# Mutating a minibinder against a DUF7344 protein

Target, a DUF7344 domain-containing protein from Haloarculaceae: MTGQETRTQPSLDAALTALADRKRRRVLVSLFGSGPESPSPPLHLHELHRVETEPQSFEIDMCHVHLPKLADEGYIQWDRDTGEIARGPRFDELRPLLDCLVENADELSGDVF

Starting minibinder, 63 residues: FDEEEARRYFRRARARRRGDDDDDELRREVESAVRIAEQLKRIYPGYPREALMRFLERIVFAN

Backbone model:
């Protein structure tokens, strides 16, 4: 490896920004699954809003703000026609953060995910 | 990594967001945030510590 930093500060800024919102964290943690070696099945938006009190508002926010943001950064692939959400080409940049958050999930508030 | 400085930061951040507190819950939340901050600092040693602290403040102490 060429340096002690595997990513630049702008890349980590984007990763932290992506994880700063609870809805985005839920998507990314769901795609993360049980670990980096598990194949992530395609995720559908309907699977996420099952636990929401206001599912239409949740879908609007996800479709207009959060999923486009994650897709633009390359963290997810989102097929608007099928509703499928999958890991994107830059998803692996999030793994160290996701590992850390998931490892400590029991000590965090329930609203973290 | 200065754990006492981080503990002081998260204590203040928690108090600003809640006002009243359960002392046991406050202690537990602050120690969890410090532990996670220390872990993230080891993963990203060149990243600004204050930015990691603000990130954790947002996700741990949100109302």
């Amino acid at each position: 490896m060429t340096g002690q930093e595997t990513r630049t500060q702008p890349s980590l800024d984007a990763a932290l920004t992506a994880l700063a919102d609870r809805k985005r964290r839920r998507v990314l943690v769901s795609l993360f699954g049980s670990g980096p070696e598990s194949p992530s099945p395609p995720l559908h938006l309907h699977e996420l809003h099952r636990v929401e009190t206001e599912p239409q508002s949740f879908e609007i926010d996800m479709c207009h703000v959060h999923l486009p943001k994650l897709a633009d950064e390359g963290y997810i692939q989102w097929d608007r026609d099928t509703g499928e959400i999958a890991r994107g080409p830059r998803f692996d940049e999030l793994r160290p953060l996701l590992d850390c958050l998931v490892e400590n999930a029991d000590e965090l508030s329930g609203d973290v995910f | 990594f200065d754990e006492e400085e981080a503990r002081r930061y998260f204590r203040r951040a928690r108090a600003r967001r809640r006002g009243d507190d359960d002392d046991d819950e406050l202690r537990r939340e602050v120690e969890s945030a410090v532990r996670i901050a220390e872990q993230l600092k080891r993963i990203y040693p060149g990243y600004p510590r204050e930015a990691l602290m603000r990130f954790l403040e947002r996700i741990v102490f949100a109302n």

The site comprised hydrophobic target residues, including Leu12, Leu16, Leu97, Cys100 and Leu108, alongside polar Asp13, Arg25, Asn104 and Glu107. The binder met it with helix 2, helix 3 and the loop between them. All structures and mutation effects were computed predictions, not measurements. Each design was made from the best so far, the incumbent.

## Design 1: E29D/A51R

Neither binder Glu29 (helix 2) nor Ala51 (helix 3) had a steady target contact. Benchmarked against the start, the variant ranked higher for predicted binding and became the incumbent. Asp29 hydrogen-bonded to target Ser109, including its backbone, and Arg51 formed a salt bridge with target Asp13. Either polar anchor could have explained the gain.

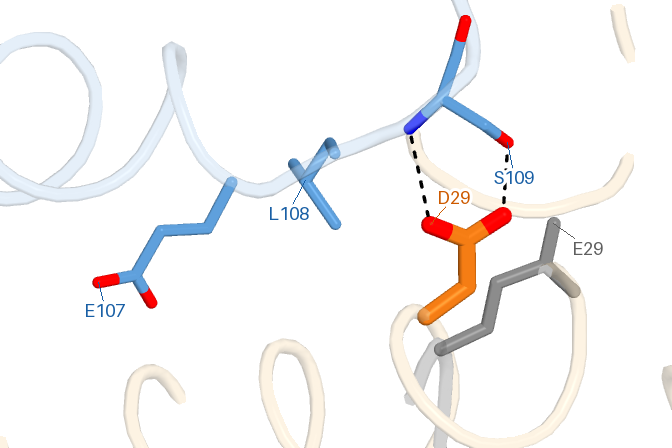
E29D near target Glu107, Leu108 and Ser109, with the old side chain gray, the new one orange and target residues blue. In every panel, a dashed line is a polar contact in that particular model; the text follows the consensus of the predictions, so the two can differ.

## Design 2: R58L

Binder Arg58, in helix 3, grazed target Ala20. With R58L, the binder was expected to bind about as tightly, and the incumbent stayed. Leu58 made no lasting contact, suggesting that the original one contributed little.

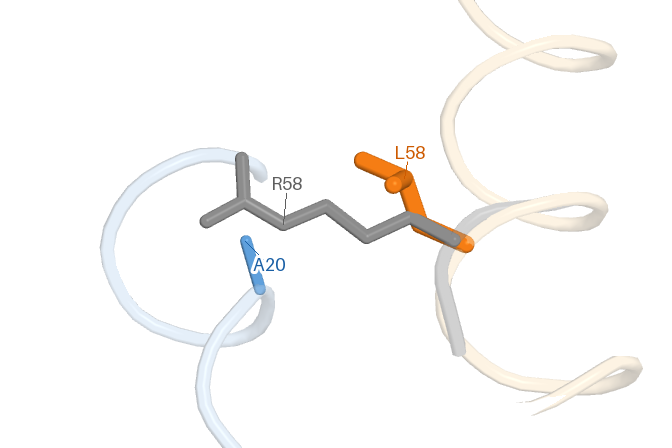
R58L near target Ala20.

## Design 3: I36R/I43V

In binder helix 2, Ile36 lay against target Cys100 and Asn104, and Ile43 against target Pro96. Next to the incumbent, the variant was predicted to bind far worse. Arg36 hydrogen-bonded to the target backbone, but Val43 only brushed target Pro96, and hydrogen bonds to target Ser109 were lost. A long, charged side chain may have unsettled the helix's fit, though the mutations were not separated.

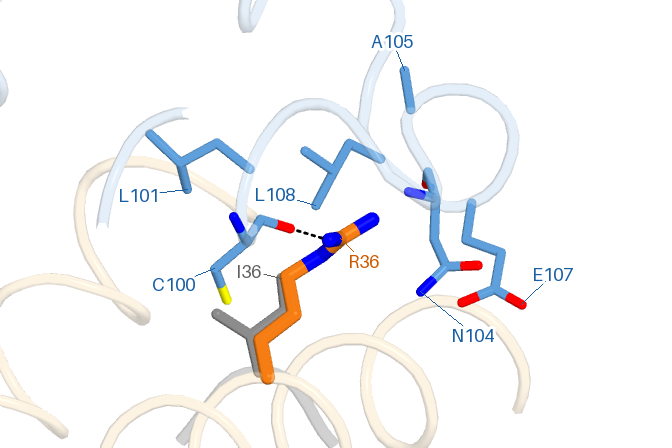
I36R among target Cys100, Asn104 and Leu108.

## Design 4: Y47W

Tyr47, in the binder loop, touched target Gln9, Leu12 and Leu16 and hydrogen-bonded to target Asp13. With Y47W, predicted affinity roughly stayed put, as did the incumbent. Trp47 lost that bond but contacted target Leu12, Leu16 and Leu97, so hydrophobic packing may have compensated.

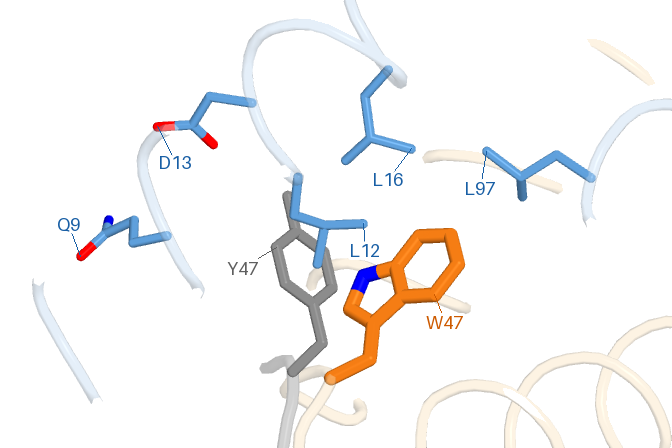
Y47W near target Leu12, Asp13, Leu16 and Leu97.

## Design 5: R35K/L52P

Binder Arg35 (helix 2) formed a salt bridge with target Glu107, while Leu52 (helix 3) lightly touched target Leu16. The binder bearing both mutations was modelled to engage far less tightly than the incumbent. Lys35 kept the bridge, but Pro52 had no steady contact and binder Tyr47 lost target Asp13 and Leu16. Proline's tendency to disrupt helices was a plausible, unisolated cause.

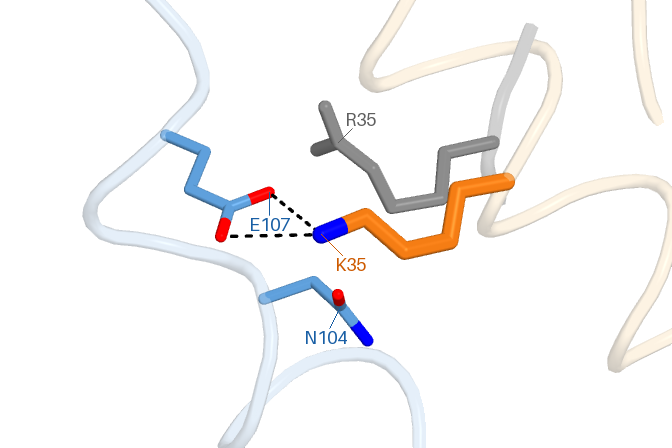
R35K beside target Asn104 and Glu107.

## Design 6: Y44H/I59L

Binder Tyr44 (loop) rested on target Leu12 and Leu97, and Ile59 (helix 3) on target Arg25 and Leu101. Against the incumbent, the variant ranked lower for predicted binding. Leu59 additionally reached target Leu108 and Val112, but binder His44 and Leu40 both lost target Leu97. Weaker packing there may have mattered, although either mutation could have been responsible.

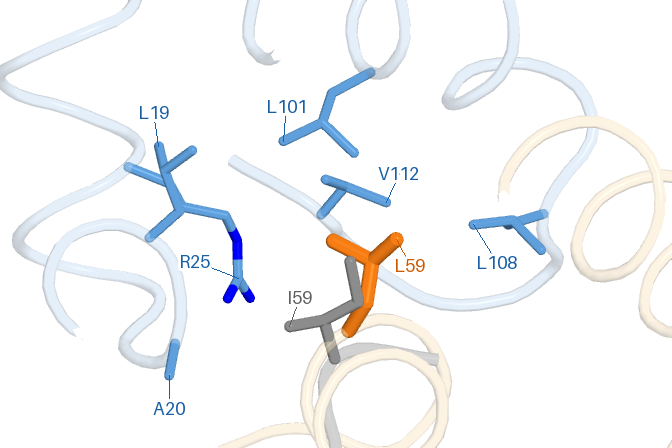
I59L near target Arg25, Leu101, Leu108 and Val112.

## Design 7: E4P/R18M

Glu4 and Arg18, in binder helix 1, had no consistent target partners. With E4P/R18M, the binder was expected to bind more tightly, and both were carried forward. Pro4 made no steady contact and Met18 only skimmed target Ser109 and Gly110, leaving the gain largely unexplained.

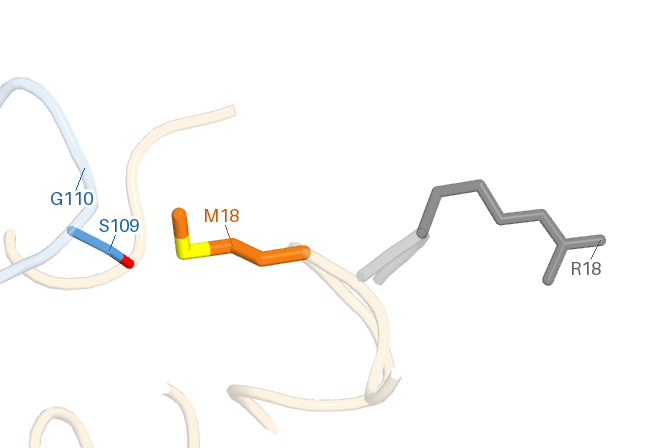
R18M near target Ser109 and Gly110, with the old binder laid onto the new pose.

## Design 8: L40I

Binder Leu40, in helix 2, sat against target Leu97 and Cys100. Next to the incumbent, the variant was predicted to bind about equally well and was not kept. Ile40 retained only target Leu97, but a similarly sized hydrophobic residue apparently sufficed.

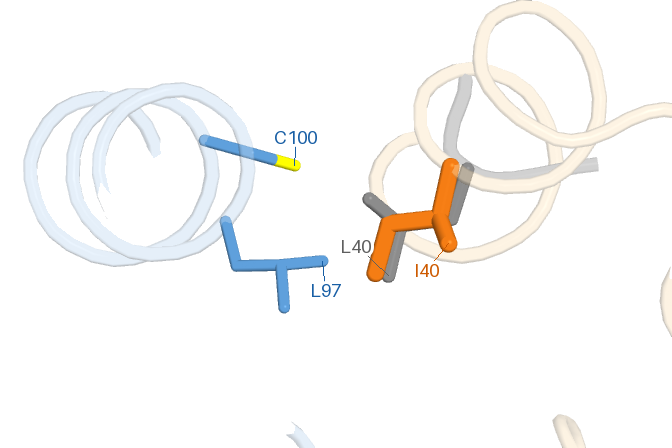
L40I beside target Leu97 and Cys100.

## Design 9: L40E

Binder Leu40, in contact with target Leu97 and Cys100, next became glutamate. Under this mutation, predicted affinity fell sharply. No reliable bound arrangement emerged, probably because burying a charge against this nonpolar patch was costly.

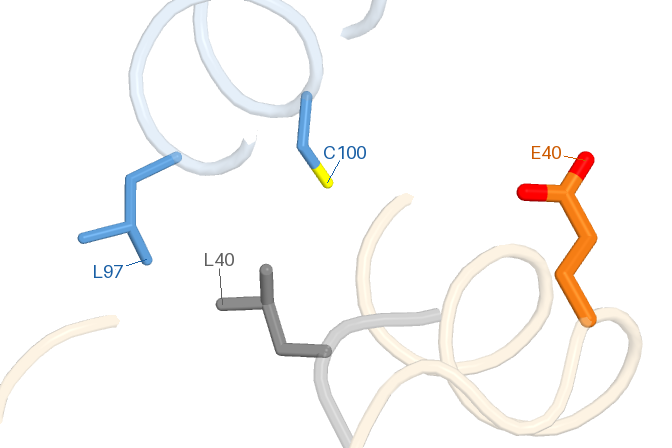
L40E laid onto the earlier pose, near target Leu97 and Cys100.

## Design 10: L40K/Y44F

Binder Leu40 and Tyr44 shared target Leu97 and also touched target Cys100 and Leu12, respectively. The binder bearing L40K/Y44F was predicted to engage far less tightly than the incumbent. It could not be placed with confidence. The parallel with L40E pointed to charge at position 40, though Y44F was never tested alone.

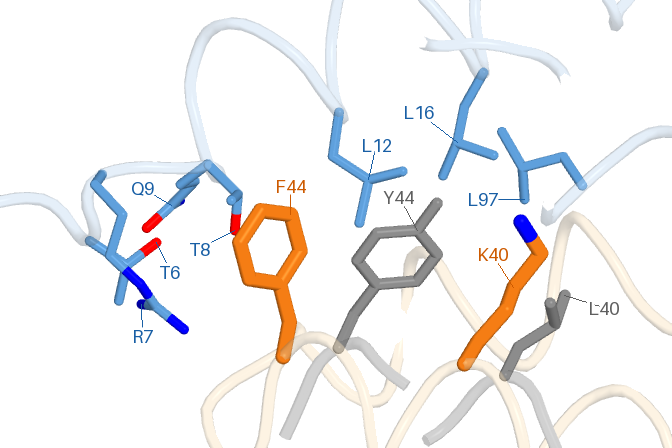
L40K/Y44F laid onto the earlier pose, near target Leu12, Leu16 and Leu97.

## Design 11: R14K/I59V

Binder Arg14 (helix 1) grazed target Ser109, while Ile59 contacted target Ala20, Arg25 and Leu101. Benchmarked against the incumbent, the variant ranked lower for computed binding. Lys14 kept its faint contact, and Val59 touched target Arg25 and Val112. The contacts did not establish which mutation hurt.

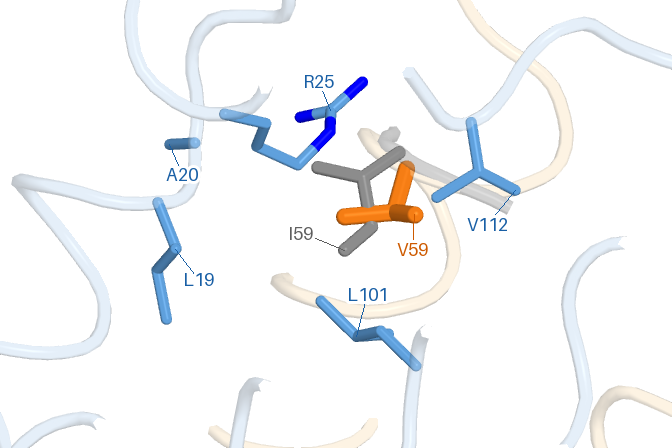
I59V near target Ala20, Arg25, Leu101 and Val112.

## Design 12: M18A/V60R

Binder Met18 skimmed target Ser109 and Gly110, and Val60 (helix 3) leaned on target Leu108. With M18A/V60R, the binder was expected to bind much less tightly. Ala18 lost contact, Arg60 scarcely reached target Leu108, and binder Asp29 lost its bonds to target Ser109. A bulky charge beside the leucine may have disturbed this region, with M18A possibly contributing.

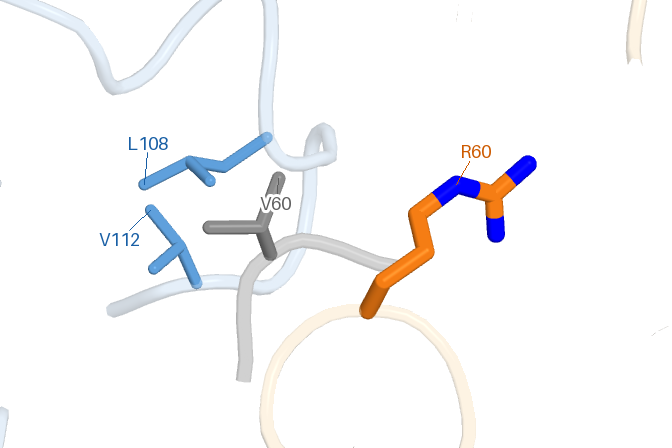
V60R beside target Leu108 and Val112.

## Design 13: L40I/Y47L

Binder Leu40 covered target Leu97 and Cys100, while Tyr47 spanned target Gln9, Leu12, Asp13 and Leu16. Next to the incumbent, the variant was modelled to bind about equally well and was set aside. Ile40 kept both partners, Leu47 kept the target leucines, and binder Arg51 gained target Leu16 and Thr17. The tyrosine's hydrogen bond again seemed dispensable.

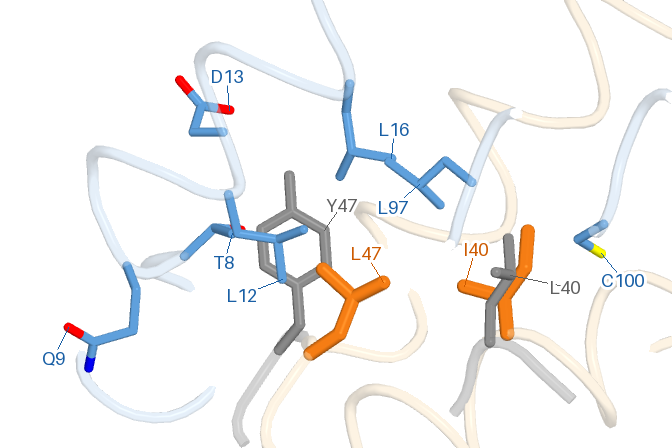
L40I/Y47L near target Leu12, Leu16, Leu97 and Cys100.

## Design 14: M18N/R35N

Binder Met18 lightly touched target Ser109 and Gly110, and Arg35 bonded to target Asn104 and Glu107. With both changed to asparagine, predicted affinity decreased. Asn18 lost contact, while Asn35 kept the hydrogen bond to target Asn104 but, being neutral, lost the salt bridge. Either loss could have mattered.

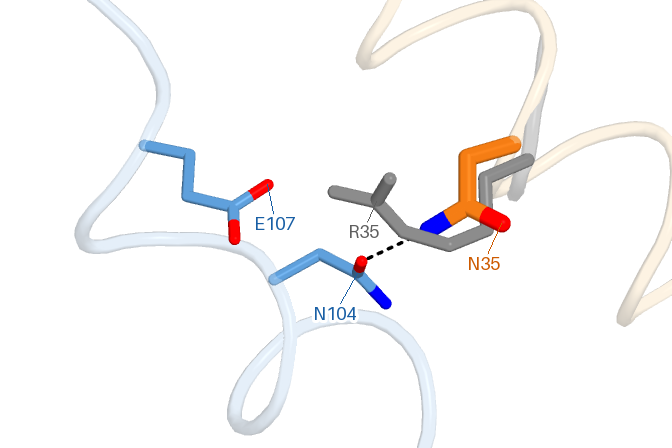
R35N beside target Asn104 and Glu107.

## Design 15: Y47H

Binder Tyr47 still contacted target Gln9, Leu12, Asp13 and Leu16. The binder bearing Y47H was predicted to engage less tightly than the incumbent. His47 retained only target Leu12, suggesting that a smaller, more polar ring covered the leucine pair poorly.

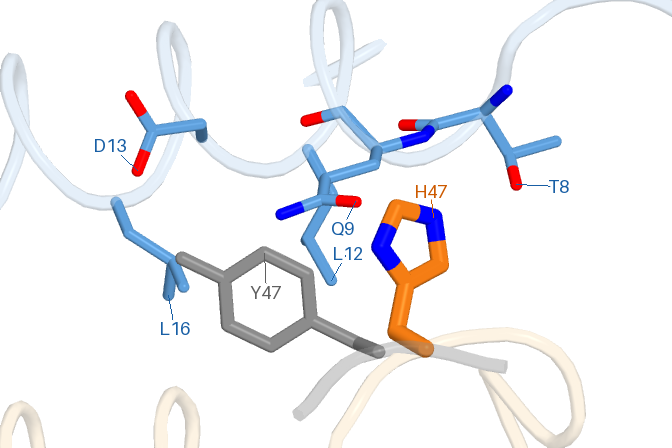
Y47H near target Leu12, Asp13 and Leu16.

## Design 16: E25Y/Y47Q

Binder Glu25 (helix 2) touched target Ser109, and Tyr47 had the same partners as before. Against the incumbent, the variant ranked far lower for predicted binding. Tyr25 made no steady contact, and Gln47 reached target Thr8 and Leu12 but not Leu16. This echoed the histidine result, although E25Y may have shared the cost.

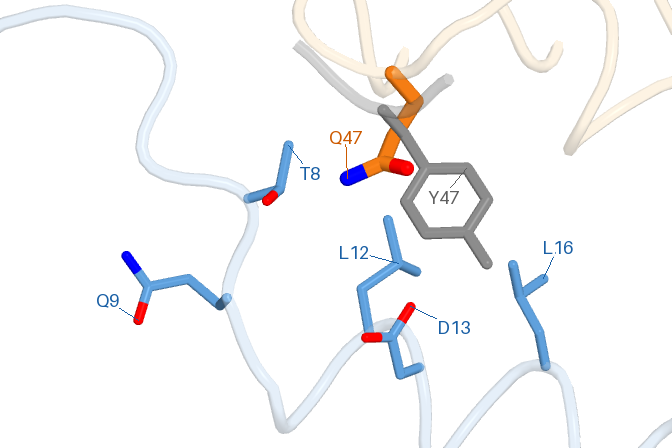
Y47Q near target Thr8, Leu12 and Leu16.

## Design 17: I59A

Binder Ile59 lay against target Ala20, Arg25 and Leu101. With I59A, the binder was expected to bind more tightly, making it the incumbent. Ala59 merely brushed target Arg25 and Val112, so contacts did not explain the gain. Small, helix-favoring alanine may have let helix 3 settle better than isoleucine, leucine or valine did.

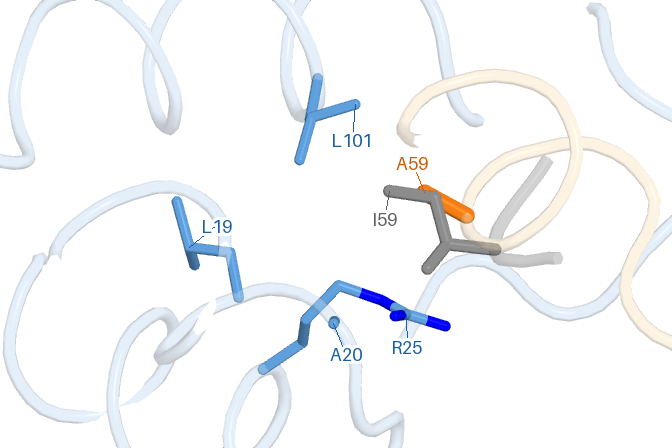
I59A near target Ala20, Arg25 and Leu101.

## Design 18: S32V/Y47L

Binder Ser32 (helix 2) touched target Leu108, and Tyr47 spanned target Gln9, Leu12, Asp13 and Leu16. Next to the incumbent, the variant was predicted to bind better, and both mutations were kept. Val32 met target Leu108, Leu47 held target Leu12 and Leu16, and binder Arg51 added hydrogen bonds to target Thr17 and the Asp13 backbone. Since Y47L had been neutral alongside L40I, valine's hydrophobicity plausibly helped, but S32V was not isolated.

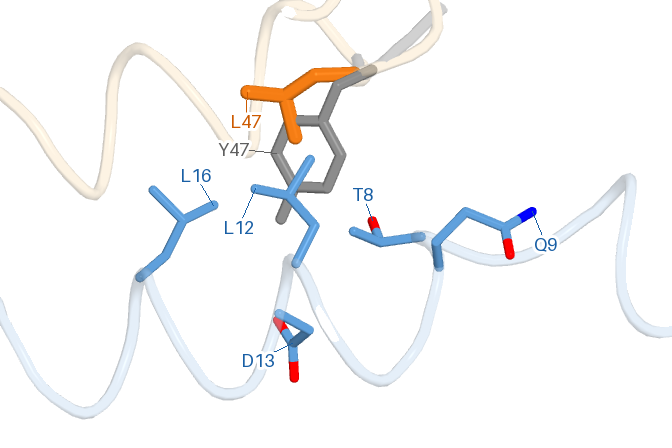
Y47L near target Leu12, Asp13 and Leu16.

## The resulting binder

Design 18 was the overall best, ranking far above the start for predicted binding, with a confidently modelled interface. It carried E4P/R18M/E29D/S32V/Y47L/A51R/I59A.

Final sequence: FDEPEARRYFRRARARRMGDDDDDELRRDVEVAVRIAEQLKRIYPGLPRERLMRFLERAVFAN

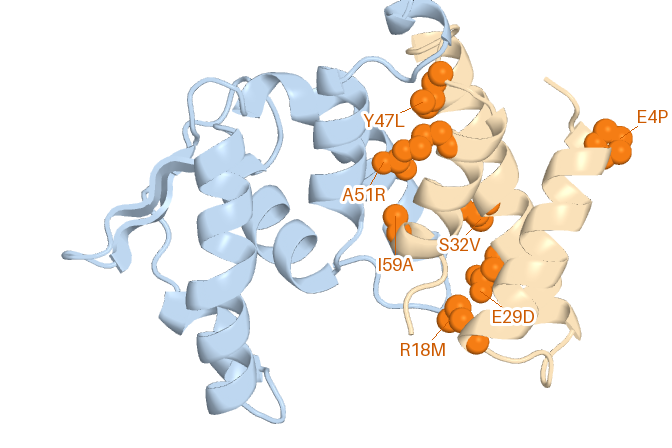
The final complex, with the target pale blue, the binder pale orange and side chains that differ from the start as orange spheres.

## What the predictions favored

The predictions favored a hydrophobic center: binder Ile36, leucine or isoleucine at 40, and Tyr44 over the target patch around Leu97 and Cys100. Binder position 47 accepted leucine, tyrosine or tryptophan, each covering target Leu12 and Leu16, with binder Phe55 also on target Leu16. Binder Val32 and Val60 met target Leu108, and alanine was preferred at 59.

Around this center, the best design paired binder Asp29 with target Ser109, Arg35 with target Glu107, Gln39 with target Asn104, and Arg51 with target Asp13, though their individual contributions were not isolated.

Single mutations argued against glutamate at binder position 40 and histidine at 47. Paired mutations suggested, less firmly, avoiding positive charge at 36, 40 or 60, histidine at 44, glutamine at 47, proline within helix 3, and loss of the charge at 35.